# Designing a minibinder for a bacterial MarR family transcriptional regulator

Target, a MarR family transcriptional regulator: MSYESDRINEDIAARLHGAAIRLLRLVRREDVAAGLSAPRLSALSVLVFAGPLSLAELAAAEQVRPPTMSRIVDALVKAGLATRETDARDRRAVRIAATDEGRELLEEGRRRRVRVLAARLAALGPSEQRALARGVELIEQVSRG

Starting binder: MTRRELLRRMRENHREFRRELRALRRSGLDPGSEEFYSQWRDLFIVYDEAMWQIWEAMERVDEDDDDDDDDRRRR

Computed backbone of the complex, before any changes:
């Protein structure tokens, strides 16, 4: 690999790094979930993507003690974002599941972030959008490993 | 990609998020500060987008499987 090829790759990498930071800053101005604390939002995410779960499983996934997780679950249930369900196979077991409202809260936050980017991309012409799409494919390739 | 592989990727993504949170907690920032929350939010946004993309991929696998009605008849 030549010295000039190394310099070109380093320049591209530095510019990509700066652009990625600016894109992240642009989307983070969208509130991820109005009114939820960080622990509540994190627990809700696990329930949406990996639930239903027992209290013990959810506490382990989030690396908090069960009494702490119980309070978080109580808050989510009170907000209508999660439910406690009796396990059909073991009546003593309680499983915690996200509600449709809980899933929608996360999904809408994500949609707002995507819309911010889509609105900015709409200012590009069709050939620029196609070139960007190819660039995104390359970024996904190199970041995937 | 199989449903099992997608579930594995979800678990790996969540583990990476937890690892990044541990590093943030070790950074010396006050956990109650706006700076801590801002950095937490940036980590969560990256994690959340990846989870939605994997979840959408899993939905496509489930839709292909749903054309086979045998599983829906079991109780």
């Amino acid at each position: 690999m030549s010295y000039e090829s190394d310099r070109i790759n380093e320049d591209i990498a530095a510019r990509l790094h700066g652009a990625a930071i600016r894109l992240l800053r642009l989307v983070r101005r969208e509130d991820v979930a109005a009114g939820l604390s960080a622990p509540r939002l994190s627990a809700l995410s696990v329930l949406v993507f990996a639930g239903p779960l027992s209290l013990a499983e959810l506490a382990a996934a989030e690396q908090v003690r069960p009494p702490t997780m119980s309070r978080i679950v109580d808050a989510l249930v009170k907000a209508g974002l999660a439910t406690r369900e009796t396990d059909a196979r073991d009546r003593r077991a309680v499983r915690i599941a996200a509600t449709d409202e809980g899933r929608e809260l996360l999904e809408e936050g994500r949609r707002r972030r995507v819309r911010v980017l889509a609105a900015r991309l709409a200012a590009l012409g069709p050939s620029e959008q196609r070139a960007l799409a190819r660039g995104v494919e390359l970024i996904e390739q190199v970041s995937r490993g | 990609m199989t449903r099992r592989e997608l579930l594995r990727r979800m678990r790996e993504n969540h583990r990476e998020f937890r690892r990044e949170l541990r590093a943030l907690r070790r950074s010396g920032l006050d956990p109650g500060s706006e700076e801590f929350y801002s950095q937490w939010r940036d980590l969560f946004i990256v994690y959340d987008e990846a989870m939605w993309q994997i979840w959408e991929a899993m939905e496509r696998v489930d839709e292909d499987d749903d054309d086979d009605d045998d599983d829906r008849r079991r109780r």

None of these binders has been made or assayed, so every structure and binding effect is a prediction.

## Trial 1

With the starting binder as the reference, what do the mutations E49W and M51L do?

Predicted affinity falls sharply, and the reference stands. In its second helix, E49 forms a salt bridge with target R110 and M51 rests against target F49. The variant cannot be placed reliably on the target, so neither its new contacts nor the mutation responsible can be identified.

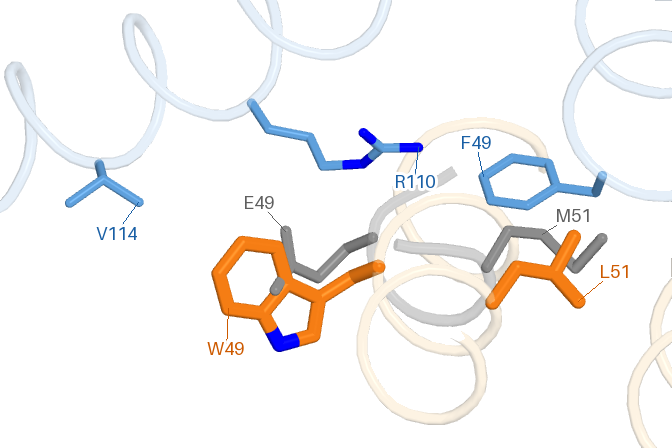
E49W and M51L near target F49, R110 and V114, with old side chains gray, new ones orange and target residues blue. The close-ups each come from a single predicted structure, whose polar contacts are dashed; the text goes by what most predictions agree on, which may be fewer bonds.

## Trial 2

How does the binder respond to R18M and E56Y?

Predicted affinity rises, making this the new reference. In the first helix, R18 has a salt bridge and a backbone hydrogen bond to target E62, whereas M18 lies along target E62 and Q63. In the second, E56 pairs with target R110, whereas Y56 leans on target E107 and hydrogen-bonds to it. Close packing may be worth more here than exposed charge pairs, though either mutation could supply the gain.

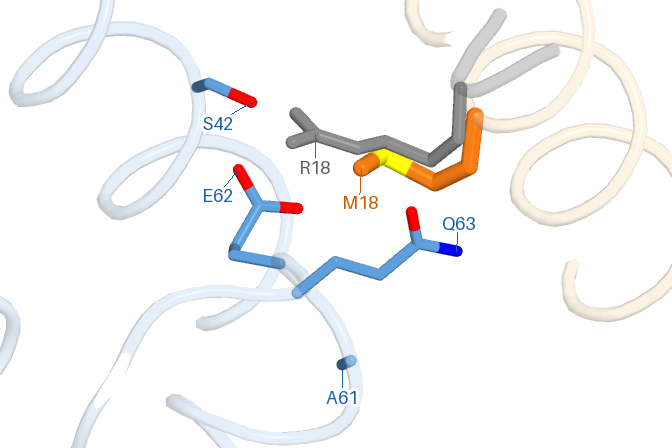
R18M beside target S42, A61, E62 and Q63.

## Trial 3

What follows from D42K and D48K in the second helix?

There is a steep fall in predicted affinity, so both are discarded. Binder D42 and D48 form salt bridges with target R28 and R113, respectively. The variant has no dependable placement, but repulsion between the lysines and those arginines is a plausible cause.

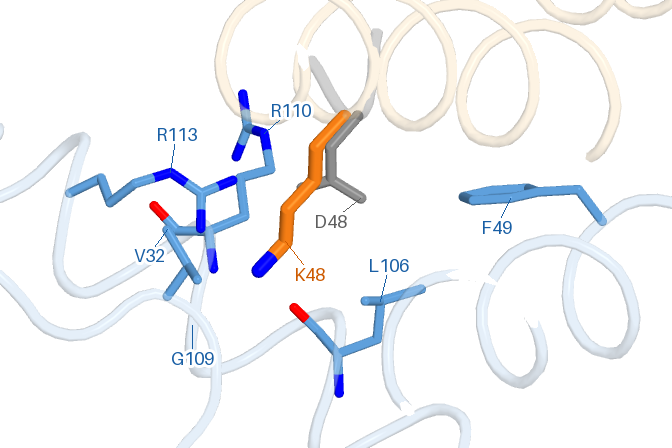
D48K, overlaid on the earlier pose, near target F49, R110 and R113.

## Trial 4

What is the effect of S38G with E49N?

Predicted affinity holds about level, and the reference stays. Binder S38 only grazes target R28, a contact glycine loses. N49 replaces the salt bridge to target R110 with a hydrogen bond to target R113. Position 49 apparently can do without its charge when a polar side chain finds another partner.

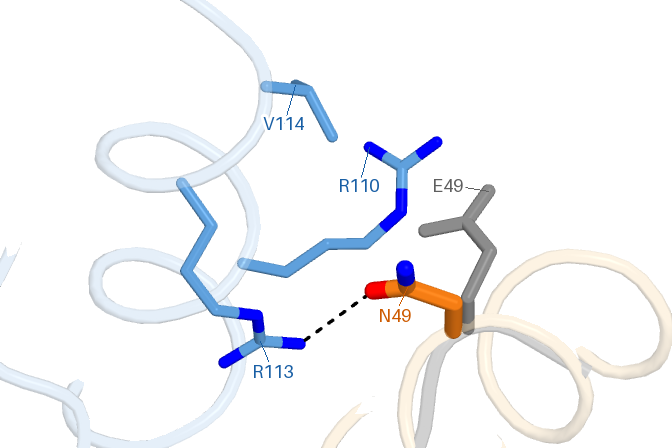
E49N near target R110, R113 and V114.

## Trial 5

How does the binder fare with W52F and Y56H?

Its predicted affinity falls a long way, and neither is kept. Binder W52 spreads across target F49, L106, E107 and R110, while F52 reaches only R110. H56 loses the tyrosine's hold on target E107, and binder M18 and F44 also shed contacts. The smaller rings probably cover this patch too poorly, although their costs cannot be separated.

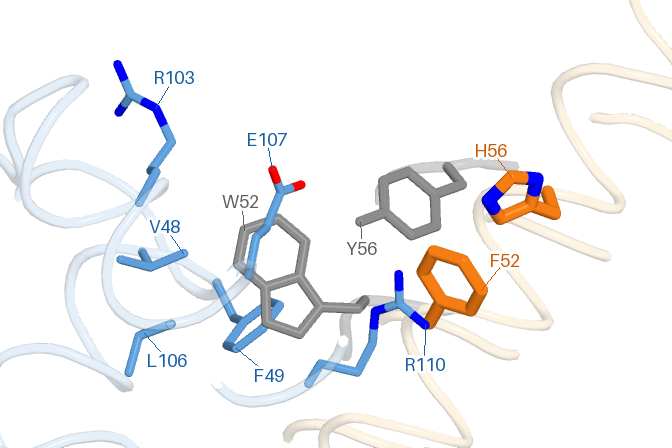
W52F and Y56H facing target F49, L106, E107 and R110.

## Trial 6

Where do R25K, D42Q and M51W take the design?

Predicted affinity falls, leaving the reference in place. K25 loses the arginine's faint contact with target E62. Q42 still meets target R28, but through a hydrogen bond instead of a salt bridge. W51 keeps the methionine's contact with target F49 and adds target S45. Lost charge pairing or excess bulk could each be responsible.

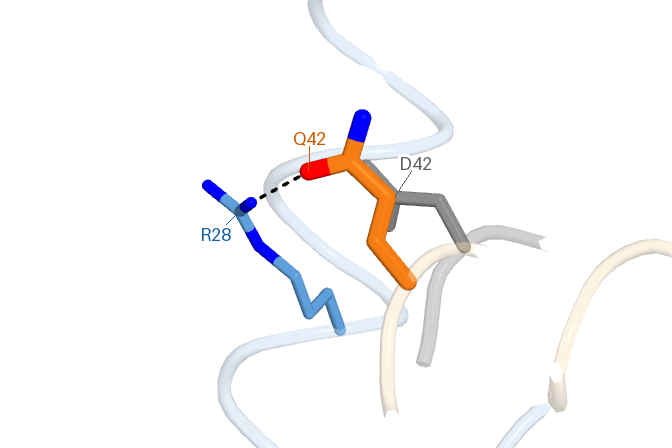
D42Q beside target R28.

## Trial 7

What happens with F44Y, M51Y and W52H?

The result is a large fall in predicted affinity, and all three are dropped. In the reference, F44 sits against target L41, S45 and L106, M51 against target F49, and W52 across the patch around target F49 and L106. The variant's binding position is uncertain. Each replacement adds polarity against a largely nonpolar surface, which may make burial costly.

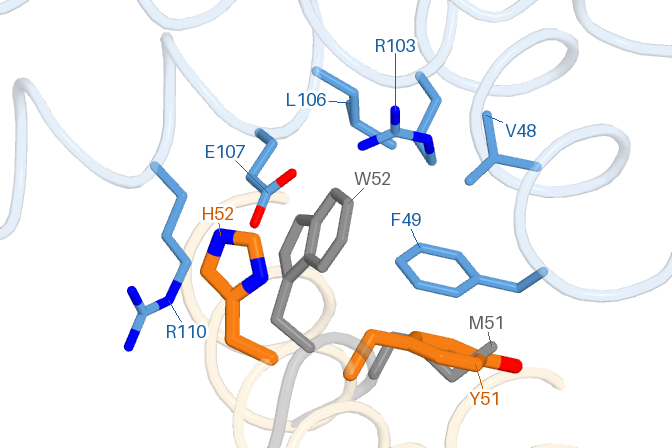
W52H and M51Y, overlaid on the earlier pose, near target F49, L106, E107 and R110.

## Trial 8

What comes of pairing R25K with Y56R?

Predicted affinity falls heavily, so the reference is unchanged. K25 again loses a marginal contact with target E62. R56 might seem a natural partner for target E107, yet it makes no lasting contact, and the tyrosine's packing and hydrogen bond disappear. Position 56 is the likelier cause, given how little R25 touches, but it is not tested alone.

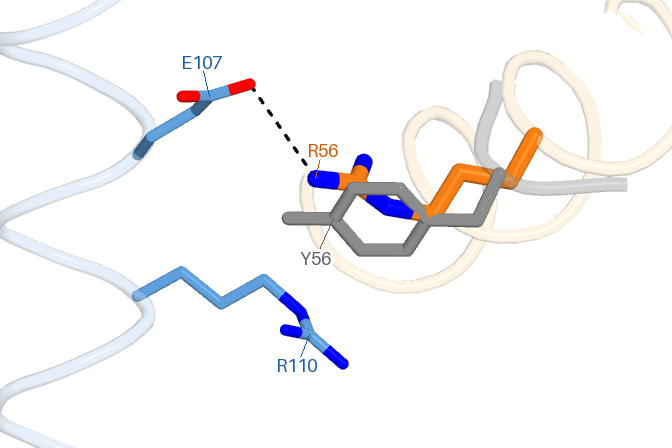
Y56R near target E107 and R110.

## Trial 9

How do R22M and I45F affect binding?

Predicted affinity barely moves, and neither is adopted. M22 lies against target Q63, where the arginine makes a hydrogen bond. F45 retains the isoleucine's contact with target R113 but exchanges target V32 for D31. These look like even trades, though opposing effects could cancel.

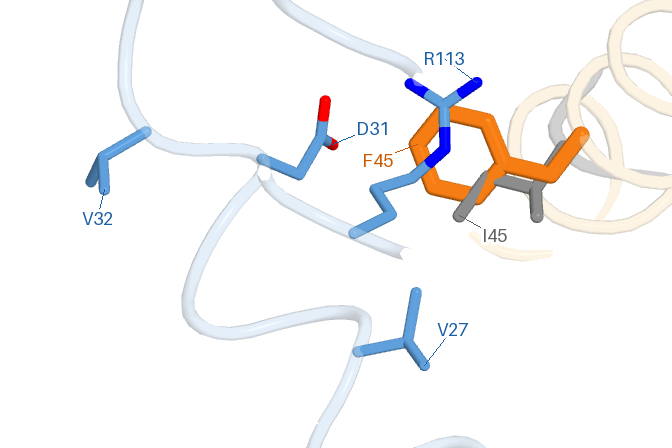
I45F among target V27, D31, V32 and R113.

## Trial 10

What do H14N, R22K and D48E do together?

They bring a fall in predicted affinity and are set aside. H14, in the first helix, contacts target V46 and A61 and hydrogen-bonds to target E62; asparagine keeps none of this. K22 loses the hydrogen bond to target Q63. E48 preserves the salt bridge with target R113 and also reaches target F49, so suspicion rests mainly on the first-helix mutations.

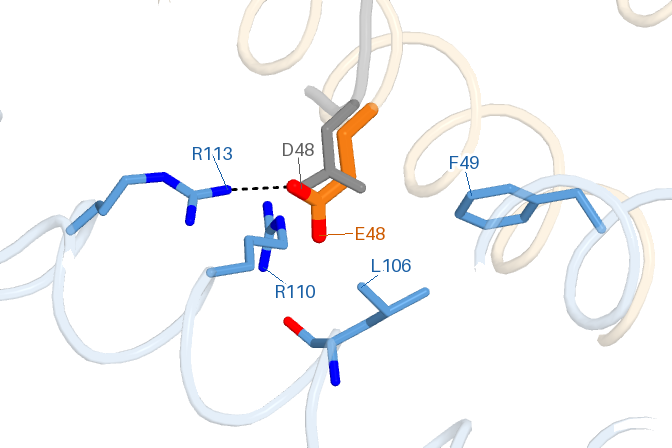
D48E near target F49, L106, R110 and R113.

## Trial 11

What changes with the loop mutations L29I, R73F and R74L?

Predicted affinity rises, and the variant becomes the reference. Position 29 lies between the binder's helices, and positions 73 and 74 are in its tail. None touches the target consistently before or after mutation in this comparison, so the contacts do not explain the gain.

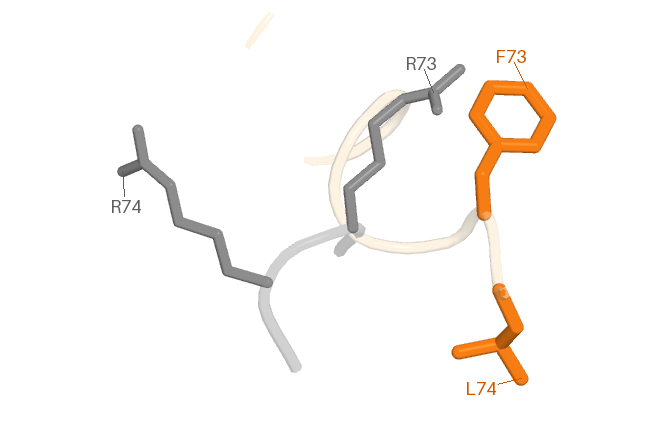
R73F and R74L, with the old binder overlaid on the new pose and no target residue near enough to draw.

## Trial 12

How does M10Y combined with H14N compare?

Predicted affinity falls, and the reference holds. Y10 rests on target F49, as the methionine does, while N14 again lacks the histidine's contacts with target V46, A61 and E62. Both variants carrying H14N lose ground, suggesting that the histidine's reach and hydrogen bond matter, although other mutations accompany it each time.

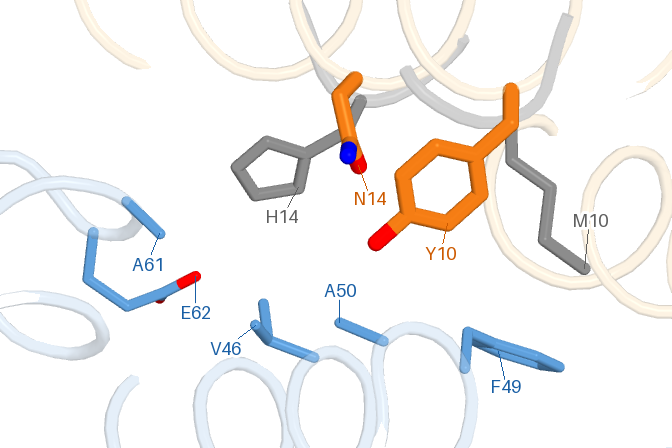
M10Y and H14N near target V46, F49, A61 and E62.

## Trial 13

What do Y37E and L74F bring?

Predicted affinity is essentially unchanged, so neither is carried forward. Binder Y37 brushes target D31, V32 and A33, while E37 brushes target A38. Position 74 has no persistent contact as either leucine or phenylalanine. Little seems to be at stake at either position in these poses.

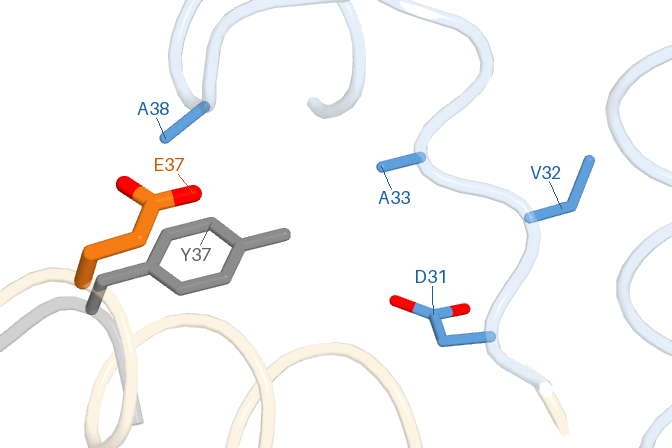
Y37E near target D31, V32, A33 and A38.

## Trial 14

What is the outcome of R41M, D48T and D66G?

Predicted affinity stays about the same, and so does the reference. Binder R41 touches target V32 but sits near the like charge of target R28; M41 removes that repulsion and makes only light contacts. T48 gives up the salt bridge with target R113 and settles against target F49. Loop position 66 remains out of contact. The bridge at position 48 therefore seems dispensable here, perhaps offset by the other changes.

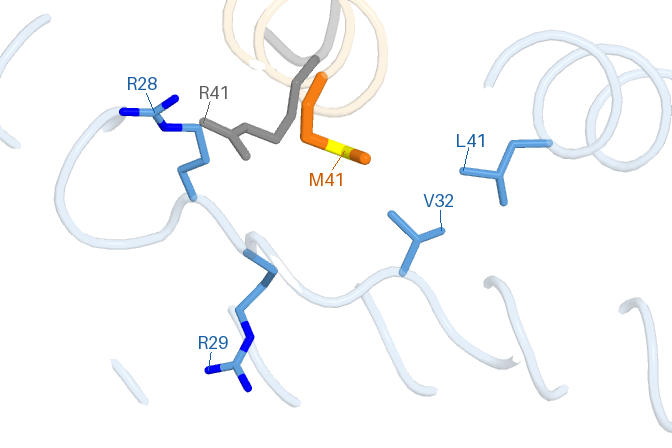
R41M near target R28, R29, V32 and L41.

## Trial 15

How does the design take M10A and R41E?

Predicted affinity falls steeply, and both are rejected. A10 loses the methionine's contact with target F49, presumably because it is too short. E41 leaves target V32 and lies against target R28 without forming a salt bridge. Since R41M is tolerated in trial 14, losing the arginine is an unlikely explanation; the exposed target F49 or the added acid near target D31 is more plausible.

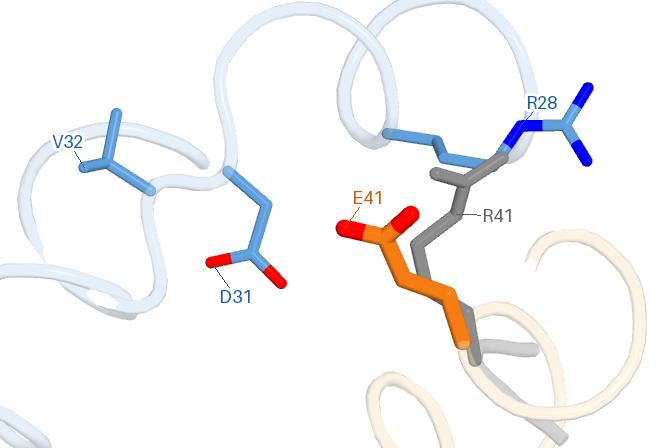
R41E near target R28, D31 and V32.

## Trial 16

What results from F17Y and W55F?

Predicted affinity rises, giving a new reference. F17, in the first helix, only skims target S42, whereas Y17 hydrogen-bonds to it. F55 maintains the tryptophan's contact with target F49. Nearby, binder Y37 and W40 gain target P39 and binder F44 gains target S42, while W40 leaves target L41. The added hydroxyl may secure a closer fit, but the two mutations share the credit.

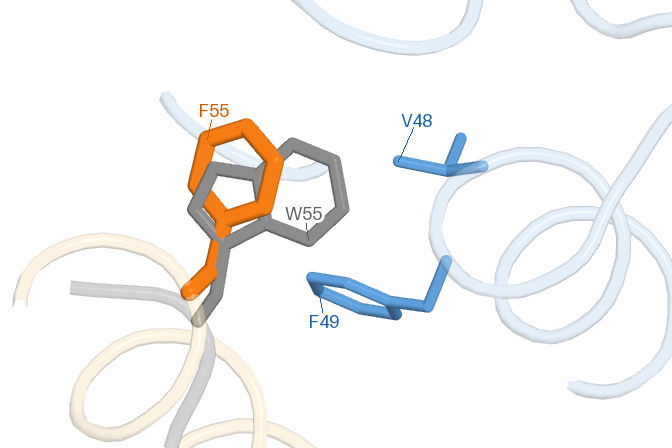
W55F beside target V48 and F49.

## Trial 17

What do W40M and F55R do to binding?

Predicted affinity falls, and the reference is retained. M40 touches target A38 and P39, as the tryptophan does. R55 still meets target F49 and adds a hydrogen bond to the backbone of target V48, but binder Y47 loses its hydrogen bond to target S45. That loss may contribute, as may replacing rigid rings with flexible chains.

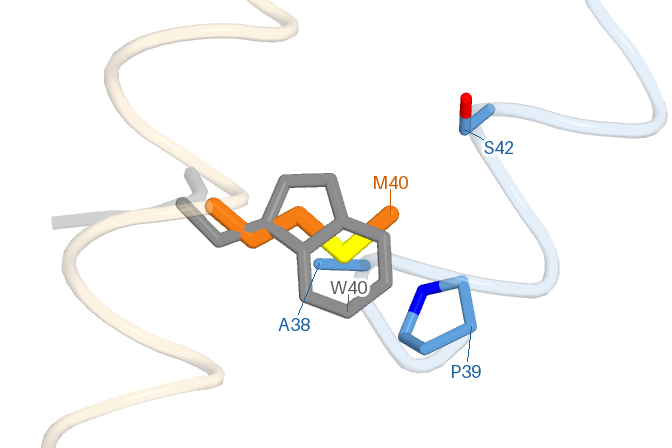
W40M near target A38, P39 and S42.

## The best design and what the target favors

The best design comes from trial 16 and carries F17Y, R18M, L29I, W55F, E56Y, R73F and R74L. Its predicted affinity is far above that of the starting binder, and its interface is modelled with confidence.

Final binder: MTRRELLRRMRENHREYMRELRALRRSGIDPGSEEFYSQWRDLFIVYDEAMWQIFYAMERVDEDDDDDDDDRFLR

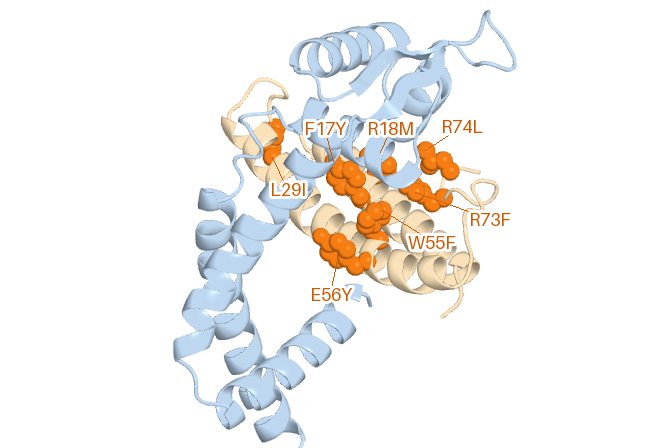
The final complex, with the target pale blue, the binder pale orange and side chains that differ from the start as orange spheres.

In this model the binder's tail also reaches the target: F73 meets target F49 and A50, and L74 meets target A50, L53 and A61. These contacts are absent in trial 11, so they are a tentative basis for design.

The predictions favor broad nonpolar coverage of target F49 by binder M10, M51, W52 and F55, with W52 extending across target L106, E107 and R110. Binder F44 covers the neighboring surface around target L41 and S45, W40 rests on target A38 and P39, and M18 lies along target E62 and Q63.

Around this core, they favor rings that also make hydrogen bonds: binder H14 to target E62, Y17 to target S42, Y47 to target S45 and Y56 to target E107. Acids at binder positions 42, 48 and 49 complement target R28, R113 and R110, although neutral polar residues are tolerated at 48 and 49 in the combinations tried.

Bearing in mind that every mutation is tested alongside others, the predictions argue against lysines facing the target's arginines, shorter side chains at binder positions 10, 14 and 52, added polarity in the nonpolar core, and histidine or arginine in place of binder Y56.